# A nanobody against a DUF2384 domain

A tyrosine in a loop is the landmark of this site on a DUF2384 domain-containing protein from Alphaproteobacteria. Nearby lie a helix bearing glutamates and a leucine, and a loop with adjacent aspartates. The structures here are predicted, and every statement about binding rests on scoring those models, with nothing measured.

Target sequence: MQRADLVAAGGTYDLSEVRELFGAISRQAIDKKARDGSLLAVPGPGNSRRYPTLQFSDDGSLVQGLRQVRAALPTTDPWAVLNFLVNPDPRLGGRAPIALLHGGEVAIVVEAAKRMGEQGA

Starting nanobody: QVQLVESGGGLVRPGGSLRLSCAASGSISSMILTGWYRQAPGKQRELVARITRKDNPKYADSVKGRFTISRDNAKNAVYLQMNSLKPEDTAVYYCNALGSRDSAERYWGQGTQVTVSS

Computed backbone of the complex, before any changes:
């Protein structure tokens, strides 16, 4: 676990908090979102699942485009995904990918994710 | 460092109304969620209603159409208007807030009793 990535991400929610953000949907529905890549989960203490706060908007809604970005990344490791999302990228004008996703700019973030896998990044 | 204090609970007849208030000692405008939970004797605490920072409410199915959540940032307060109360609404009602900053801190009130009975 990279402590700097958590600081840059602004923390995490637990399962019950995420369920409340979605309006108390089932645990199974949350698990489905995590499996399909639309919701990012990272390991927490005691094998708990934690959900980085950065993927939620100020109104509590989940950011769009995360599944497409994760499909483009060369890794499925959730910490590597988080590290990509939080770090400013020169090819994105020095902005963090997560900020661009909240702005609806999914395509350019997906392109940046593809380039991480090779020298074209 | 937000303290939450509920008020407005009491005894009411079926079909009656109550308005619960939750006063906060800190700013609730920065909270991503504020809401109300309830716990009846022998049951787990359950969500009743919550409202987002952008005033998007959600309700448990059992209270839809009867309860209304609102908040007033200027008064640092959250409200639950409860109409058409039924005996099954009897519970301790808890105010709750969830932060969106560096650590997603959760704050709970002490609870206020609502009893719906003839």
């Amino acid at each position: 676990m990279q402590r700097a990535d958590l600081v840059a991400a602004g923390g995490t929610y637990d399962l019950s908090e995420v369920r409340e953000l979605f309006g108390a949907i089932s645990r199974q529905a949350i698990d489905k979102k995590a499996r399909d890549g639309s919701l990012l989960a990272v390991p927490g203490p005691g094998n708990s699942r934690r959900y980085p706060t950065l993927q939620f908007s100020d109104d509590g809604s989940l950011v769009q485009g995360l599944r497409q970005v994760r499909a483009a990344l060369p890794t499925t490791d959730p910490w590597a995904v988080l590290n990509f999302l939080v770090n400013p990228d020169p090819r994105l004008g020095g902005r963090a990918p997560i900020a661009l996703l909240h702005g609806g700019e999914v395509a350019i973030v997906v392109e940046a994710a593809k380039r991480m896998g090779e020298q074209g990044a | 460092q937000v303290q939450l204090v509920e008020s407005g609970g009491g005894l009411v007849r079926p079909g009656g109304s109550l308005r619960l208030s939750c006063a906060a000692s800190g700013s609730i405008s920065s909270m991503i969620l504020t809401g109300w939970y309830r716990q009846a004797p022998g049951k787990q605490r359950e969500l009743v209603a919550r409202i987002t920072r952008k005033d998007n409410p959600k309700y448990a199915d059992s209270v839809k159409g009867r309860f209304t959540i609102s908040r007033d940032n200027a008064k640092n307060a959250v409200y639950l208007q409860m109409n058409s109360l039924k005996p099954e609404d009897t519970a301790v009602y808890y105010c709750n807030a969830l932060g969106s900053r560096d650590s997603a801190e959760r704050y709970w009130g002490q609870g206020t009793q609502v009893t719906v009975s003839s």

Numbering is sequential along each chain, not an antibody scheme. Mutations are always in the binder, and each trial is built on and compared with the running best.

## Trial 1: Thr34 to Met, Asp102 to Phe

Thr34 in CDR1 has no lasting target contact, and Asp102 in CDR3 grazes the target's Gly10. Computed binding goes up, and both mutations are kept. Met34 and Phe102 engage the target no more than their predecessors, but the binder's Arg101 gains a salt bridge to the target's Asp58 and packs against its Leu54 and His102. Removing the neighbouring negative charge may free the arginine, though neither mutation is tested alone.

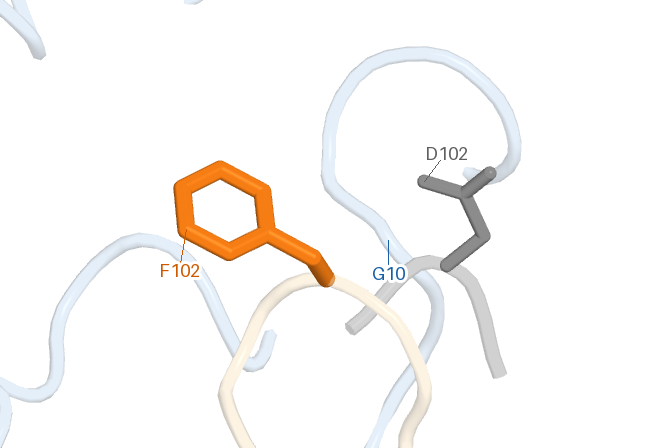
Asp102 to Phe near Gly10, with the old binder laid onto the new pose, the old side chain gray, the new one orange and target residues blue. Each close-up shows one of several predicted models, with close polar atoms joined by dashes; the description keeps to bonds found in a majority of the models.

## Trial 2: Gly99 to Ala, Arg106 to Tyr

In CDR3, Gly99's backbone hydrogen-bonds to the target's Tyr13, and Arg106 forms salt bridges with its Glu17 and Glu20. The variant scores far below the running best. No reliable pose emerges; lost charge pairing or crowding beside Tyr13 could be responsible.

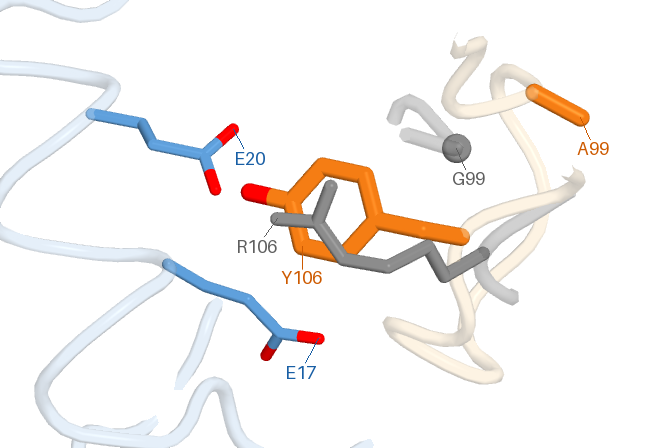
Arg106 to Tyr and Gly99 to Ala, laid onto the earlier pose, with target Glu17 and Glu20.

## Trial 3: Lys58 to Ile, Ser100 to Ala

Lys58 in CDR2 rests against the target's Gly23, and Ser100 in CDR3 brushes its Tyr13. This pair is expected to make a much stronger binder and is carried forward. Both new residues keep the old contacts. The binder's Arg101 trades its Asp58 salt bridge, His102 contact and Thr53 hydrogen bond for packing on the target's Ala9 and hydrogen bonds to the backbone of Ala8 and Ala9. That rearrangement may help, as may a nonpolar side chain against Gly23.

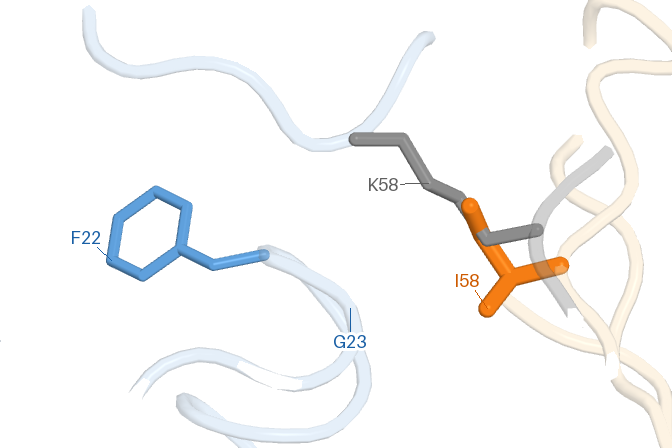
Lys58 to Ile beside target Phe22 and Gly23.

## Trial 4: Arg101 to Ile

Besides bonding to that backbone, Arg101 lies against the target's Ala9, Gly10, Thr53 and Leu54. Computed binding drops sharply, and the model cannot place the binder with confidence. Isoleucine probably fails to substitute because it is shorter and its side chain donates no hydrogen bonds.

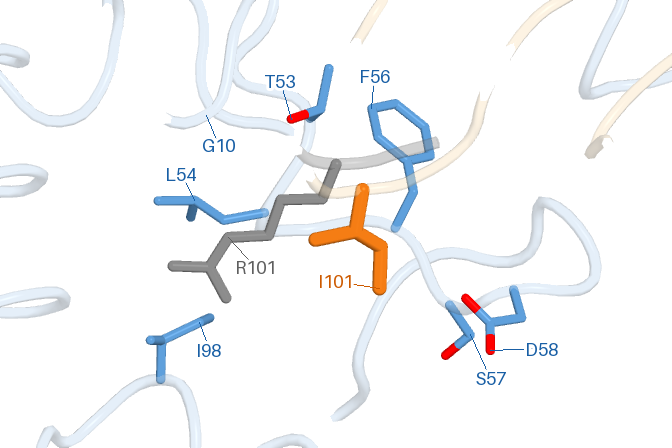
Arg101 to Ile among target residues including Gly10, Thr53 and Leu54.

## Trial 5: Ile32 to Asn, Ala104 to Ile

Ile32 in CDR1 contacts the target's Leu21 and Gly60, while Ala104 in CDR3 sits against its Tyr13. A much weaker binder is expected, with no dependable pose. Asparagine may suit the nonpolar patch poorly, or isoleucine may crowd the tyrosine.

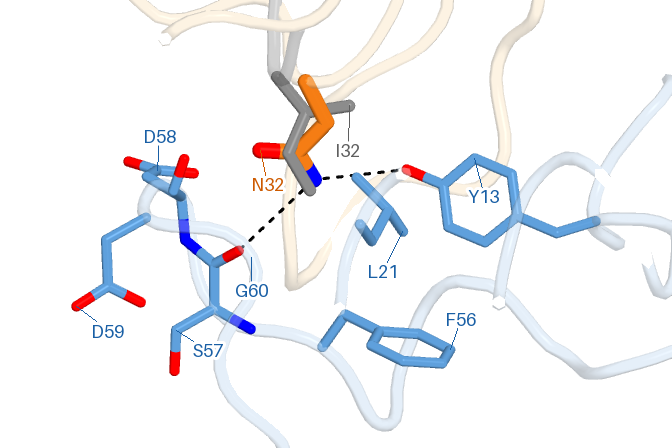
Ile32 to Asn near target Tyr13, Leu21 and Gly60.

## Trial 6: Arg53 to Gly

Arg53 in CDR2 packs against the target's Asp58 and forms a salt bridge with it. The glycine variant scores above the running best and takes its place. Gly53 makes a backbone-to-backbone hydrogen bond with the target's Asp59, the binder's Ser30 hydrogen-bonds to Asp58, and Ile32 reaches Tyr13. Some contacts with the target's Glu20 and Leu21 disappear. Shedding the side chain seems to let the binder settle against the aspartate loop, outweighing the lost salt bridge.

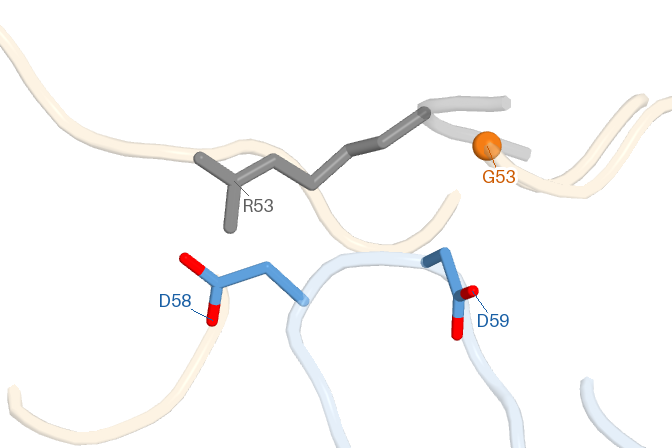
Arg53 to Gly beside target Asp58 and Asp59.

## Trial 7: Ile58 to Asn, Ala100 to Ser

The binder's Ile58 packs against the target's Gly23, and Ala100 lightly touches Tyr13 and Asp58 of the target. Computed binding goes down a long way. Asn58 only skims Gly23 and Ala24, while Ser100 hydrogen-bonds to Asp58 and the binder's Ser30 loses that partner. As in trial 3, the less polar pair fares better, but the two positions cannot be separated.

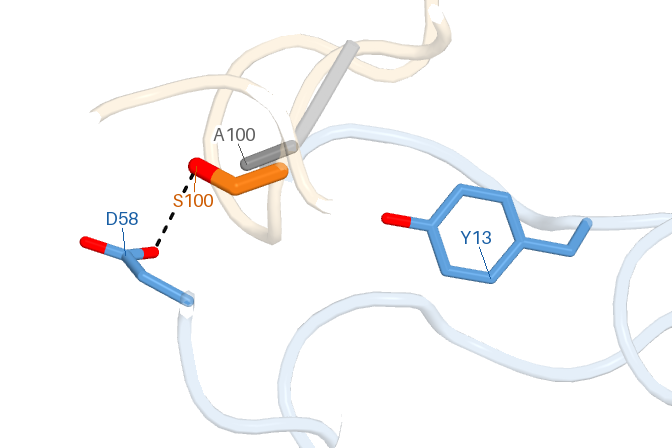
Ala100 to Ser near target Tyr13 and Asp58.

## Trial 8: Gly99 to Phe, Arg106 to Asn

Gly99 still bonds to the target's Tyr13, and Arg106 now pairs only with its Glu20. The result scores far below the running best, and its placement is uncertain. A ring may not fit where glycine sits, and neutral asparagine cannot form the salt bridge.

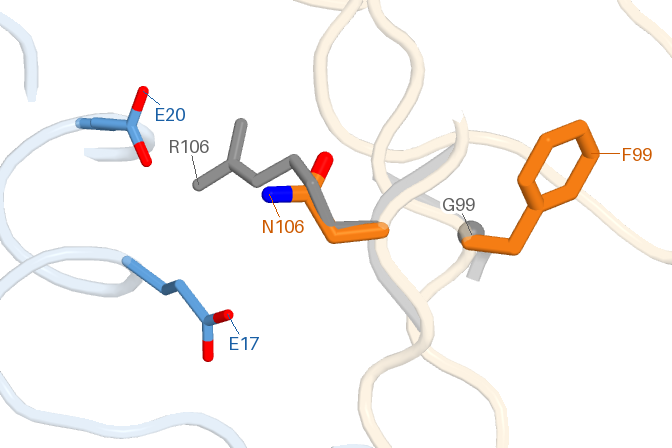
Arg106 to Asn and Gly99 to Phe, laid onto the earlier pose, with target Glu17 and Glu20.

## Trial 9: Ser30 to Tyr, Gly53 to Pro

Ser30 in CDR1 hydrogen-bonds to the target's Asp58, and Gly53 to the backbone of its Asp59. The variant is expected to be a weaker binder. Tyr30 bonds to the Asp58 backbone, Pro53 merely leans on Asp59, and the binder's Lys54 also loses its backbone bond to Asp59. Proline's rigidity and missing amide hydrogen could explain this, although the tyrosine may contribute.

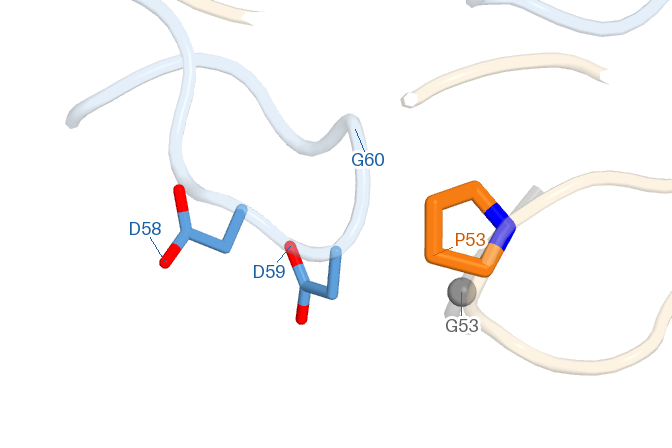
Gly53 to Pro beside target Asp58, Asp59 and Gly60.

## Trial 10: Arg50 to His, Arg106 to Leu

Arg50 in CDR2 and Arg106 both form salt bridges with the target's Glu20. Computed binding falls steeply, and no convincing complex is found. Leucine is uncharged and histidine mostly so, which probably leaves the glutamate without a countercharge.

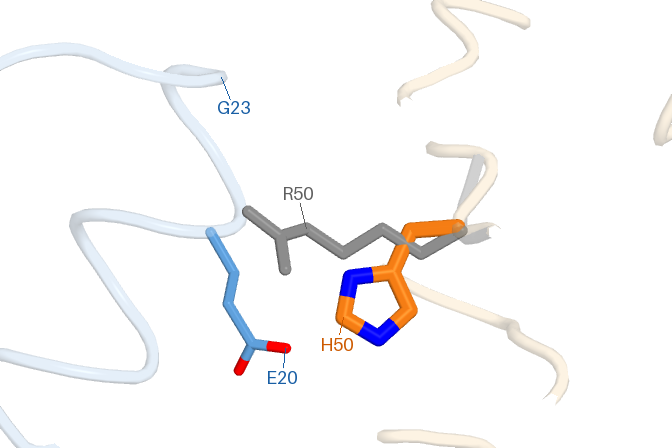
Arg50 to His, laid onto the earlier pose, with target Glu20 and Gly23.

## Trial 11: Thr52 to Ile, Arg106 to Lys

Thr52 in CDR2 lies against the target's Leu21, and Arg106 pairs with its Glu20. This design scores far below the running best. Yet Ile52 still touches Leu21, and Lys106 keeps the salt bridge while packing against Glu17. Elsewhere, the binder's Ser30 leaves the target's Asp58 and Ile32 leaves Tyr13. Extra bulk at 52 or lysine's different geometry may disturb the fit; keeping the charge is not enough in this pair.

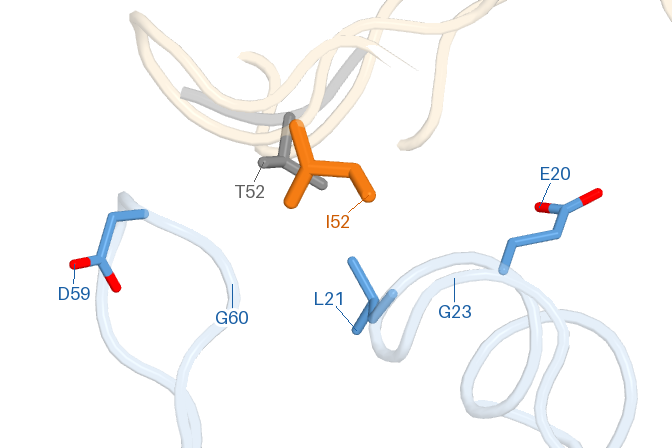
Thr52 to Ile near target Glu20, Leu21 and Asp59.

## Trial 12: Gly53 to Asn

Gly53 meets the target's Asp59 backbone to backbone. With asparagine, computed binding goes down. Asn53 makes only glancing contact with Asp58 and Asp59, the backbone bond is gone, and the binder's Ser30 lets go of Asp58. Together with the arginine and proline variants, this suggests that a side chain here hinders close approach to the loop.

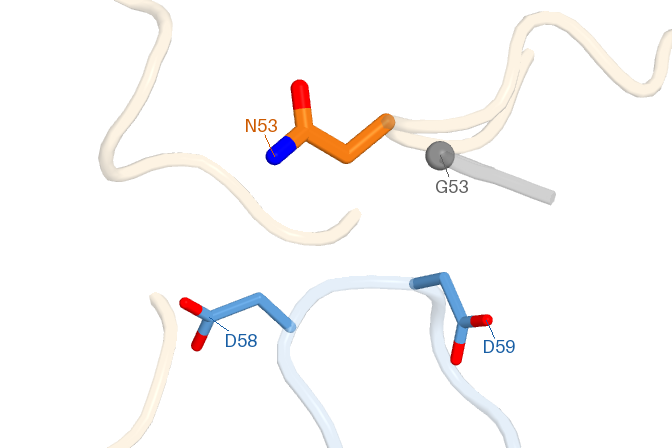
Gly53 to Asn beside target Asp58 and Asp59.

## Trial 13: Ile32 to Leu, Leu33 to Phe

Ile32 touches the target's Tyr13, Leu21 and Gly60, and its CDR1 neighbour Leu33 touches Glu20. The pair is expected to bind much more weakly. Leu32 adds contact with Asp59, and Phe33 spreads across Tyr13, Glu17, Glu20 and Leu21. However, the pose shifts, with the binder's Ser30 losing Asp58 and Arg50 no longer packing against Glu20. The ring may be wedging the binder out of position.

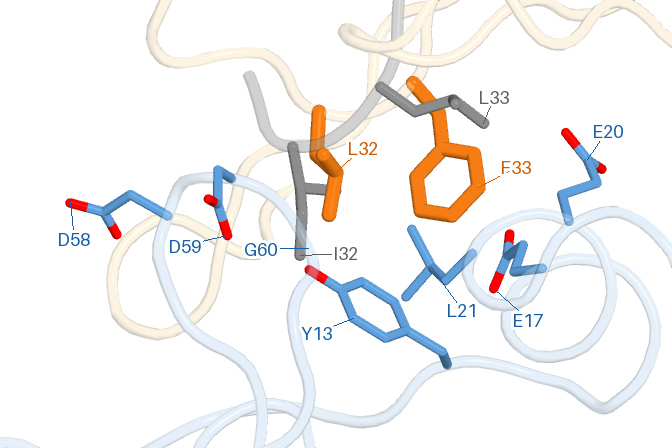
Ile32 to Leu and Leu33 to Phe near target Tyr13, Glu17, Glu20 and Leu21.

## Trial 14: Ile32 to Thr

Here Ile32, which spans the target's Tyr13, Leu21 and Gly60, changes alone. The variant scores below the running best. Thr32 touches Asp58 and Gly60 but reaches neither Tyr13 nor Leu21, and the binder's Lys54 loses its backbone bond to Asp59. Threonine shares isoleucine's branching but is probably too small and polar for this patch.

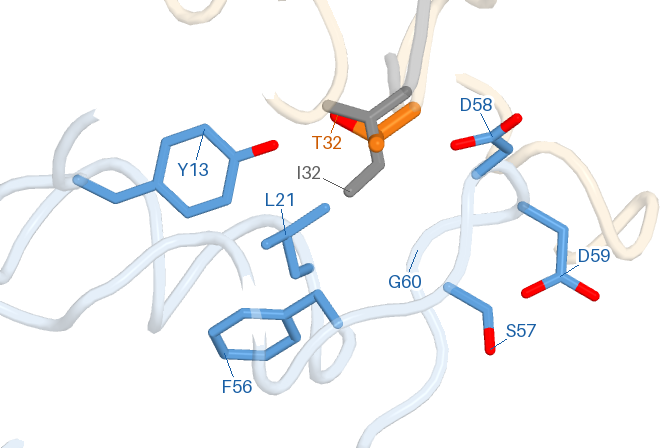
Ile32 to Thr near target Tyr13, Leu21, Asp58 and Gly60.

## Trial 15: Ser30 to Thr, Leu98 to Phe

Ser30 bonds to the target's Asp58, and Leu98 in CDR3 nestles against its Tyr13 and Glu17. Computed binding goes far down, leaving no trustworthy pose. Threonine keeps the hydroxyl, so crowding by phenylalanine seems the likelier cause, though it is not isolated.

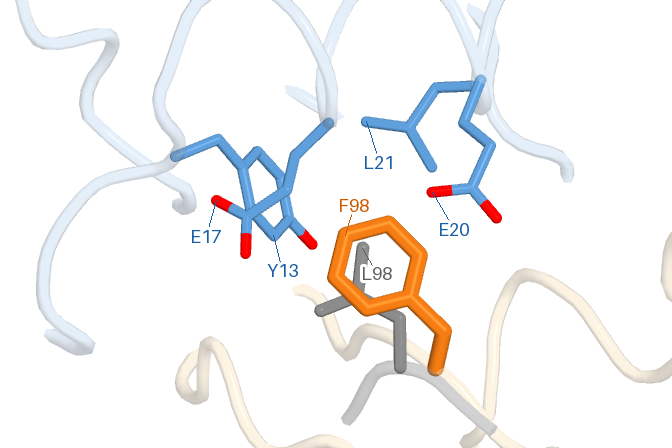
Leu98 to Phe near target Tyr13, Glu17, Glu20 and Leu21.

## Trial 16: Asn56 to Thr, Arg106 to Tyr

Asn56 in CDR2 has only faint contact with the target's Leu21 and Gly23, whereas Arg106 holds its Glu20. A far weaker binder is expected, and the model settles on no firm arrangement. Every variant replacing Arg106 has fallen sharply, which points to that residue, although a second mutation always accompanies it.

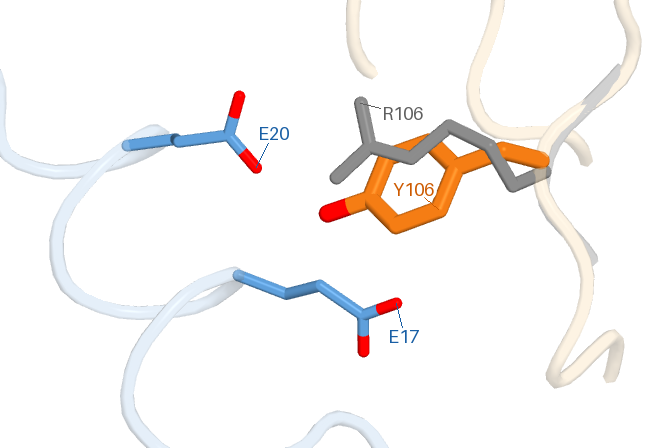
Arg106 to Tyr, laid onto the earlier pose, with target Glu17 and Glu20.

## Trial 17: Leu33 to Lys, Ile58 to Ser

Leu33 packs against the target's Glu20, and Ile58 against its Gly23. The variant scores far below the running best and cannot be docked with confidence. Lysine might seem to suit a glutamate, but the binder's Arg50 and Arg106 already serve it. Excess charge or lost nonpolar packing at either position could explain the drop.

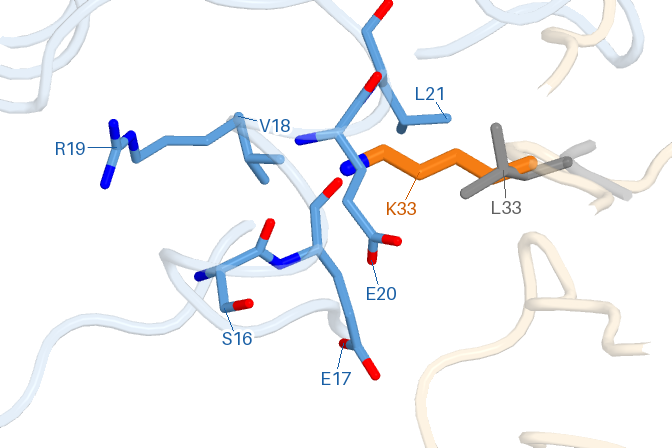
Leu33 to Lys, laid onto the earlier pose, beside target residues Ser16 to Leu21.

## The resulting design

The best design overall comes from trial 6 and carries Thr34 to Met, Arg53 to Gly, Lys58 to Ile, Ser100 to Ala and Asp102 to Phe. It is expected to be a much stronger binder than the start, and its interface is predicted with confidence.

Final nanobody: QVQLVESGGGLVRPGGSLRLSCAASGSISSMILMGWYRQAPGKQRELVARITGKDNPIYADSVKGRFTISRDNAKNAVYLQMNSLKPEDTAVYYCNALGARFSAERYWGQGTQVTVSS

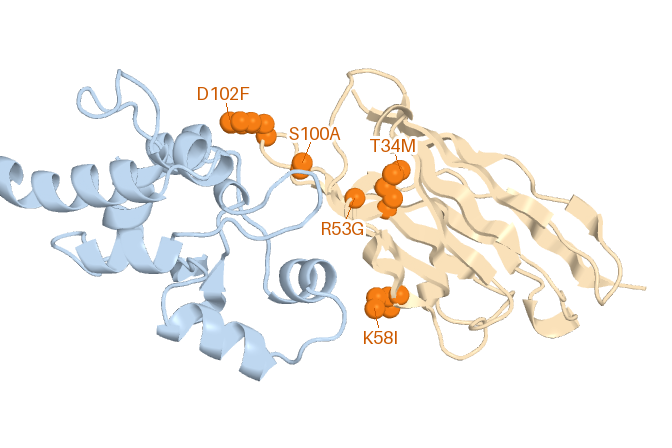
The whole final complex, with the target pale blue, the binder pale orange and side chains that differ from the start as orange spheres.

## What this target wants

Single mutations give the firmest guidance. The predictions favor arginine at binder position 101, bonding to the backbone of the target's Ala8 and Ala9; isoleucine at 32, spanning Tyr13 and Leu21; and glycine at 53, which with Lys54 meets the Asp59 backbone while Ser30 holds Asp58.

Paired mutations suggest the rest. The models favor arginines at binder positions 50 and 106 for the target's Glu20, a close fit of Leu98, Gly99 and Ala104 around Tyr13, and nonpolar residues at 33, 58 and 100. Met34 and Phe102 arrive together, and only Phe102 contacts the target in the final model, at Gly10.

They argue against extra bulk around the tyrosine and the glutamate helix, polar replacements at binder positions 32 and 58, and a side chain at 53. Although the site is acidic, a salt bridge to the target's Asp58 appears dispensable, and a close backbone fit against that loop scores better.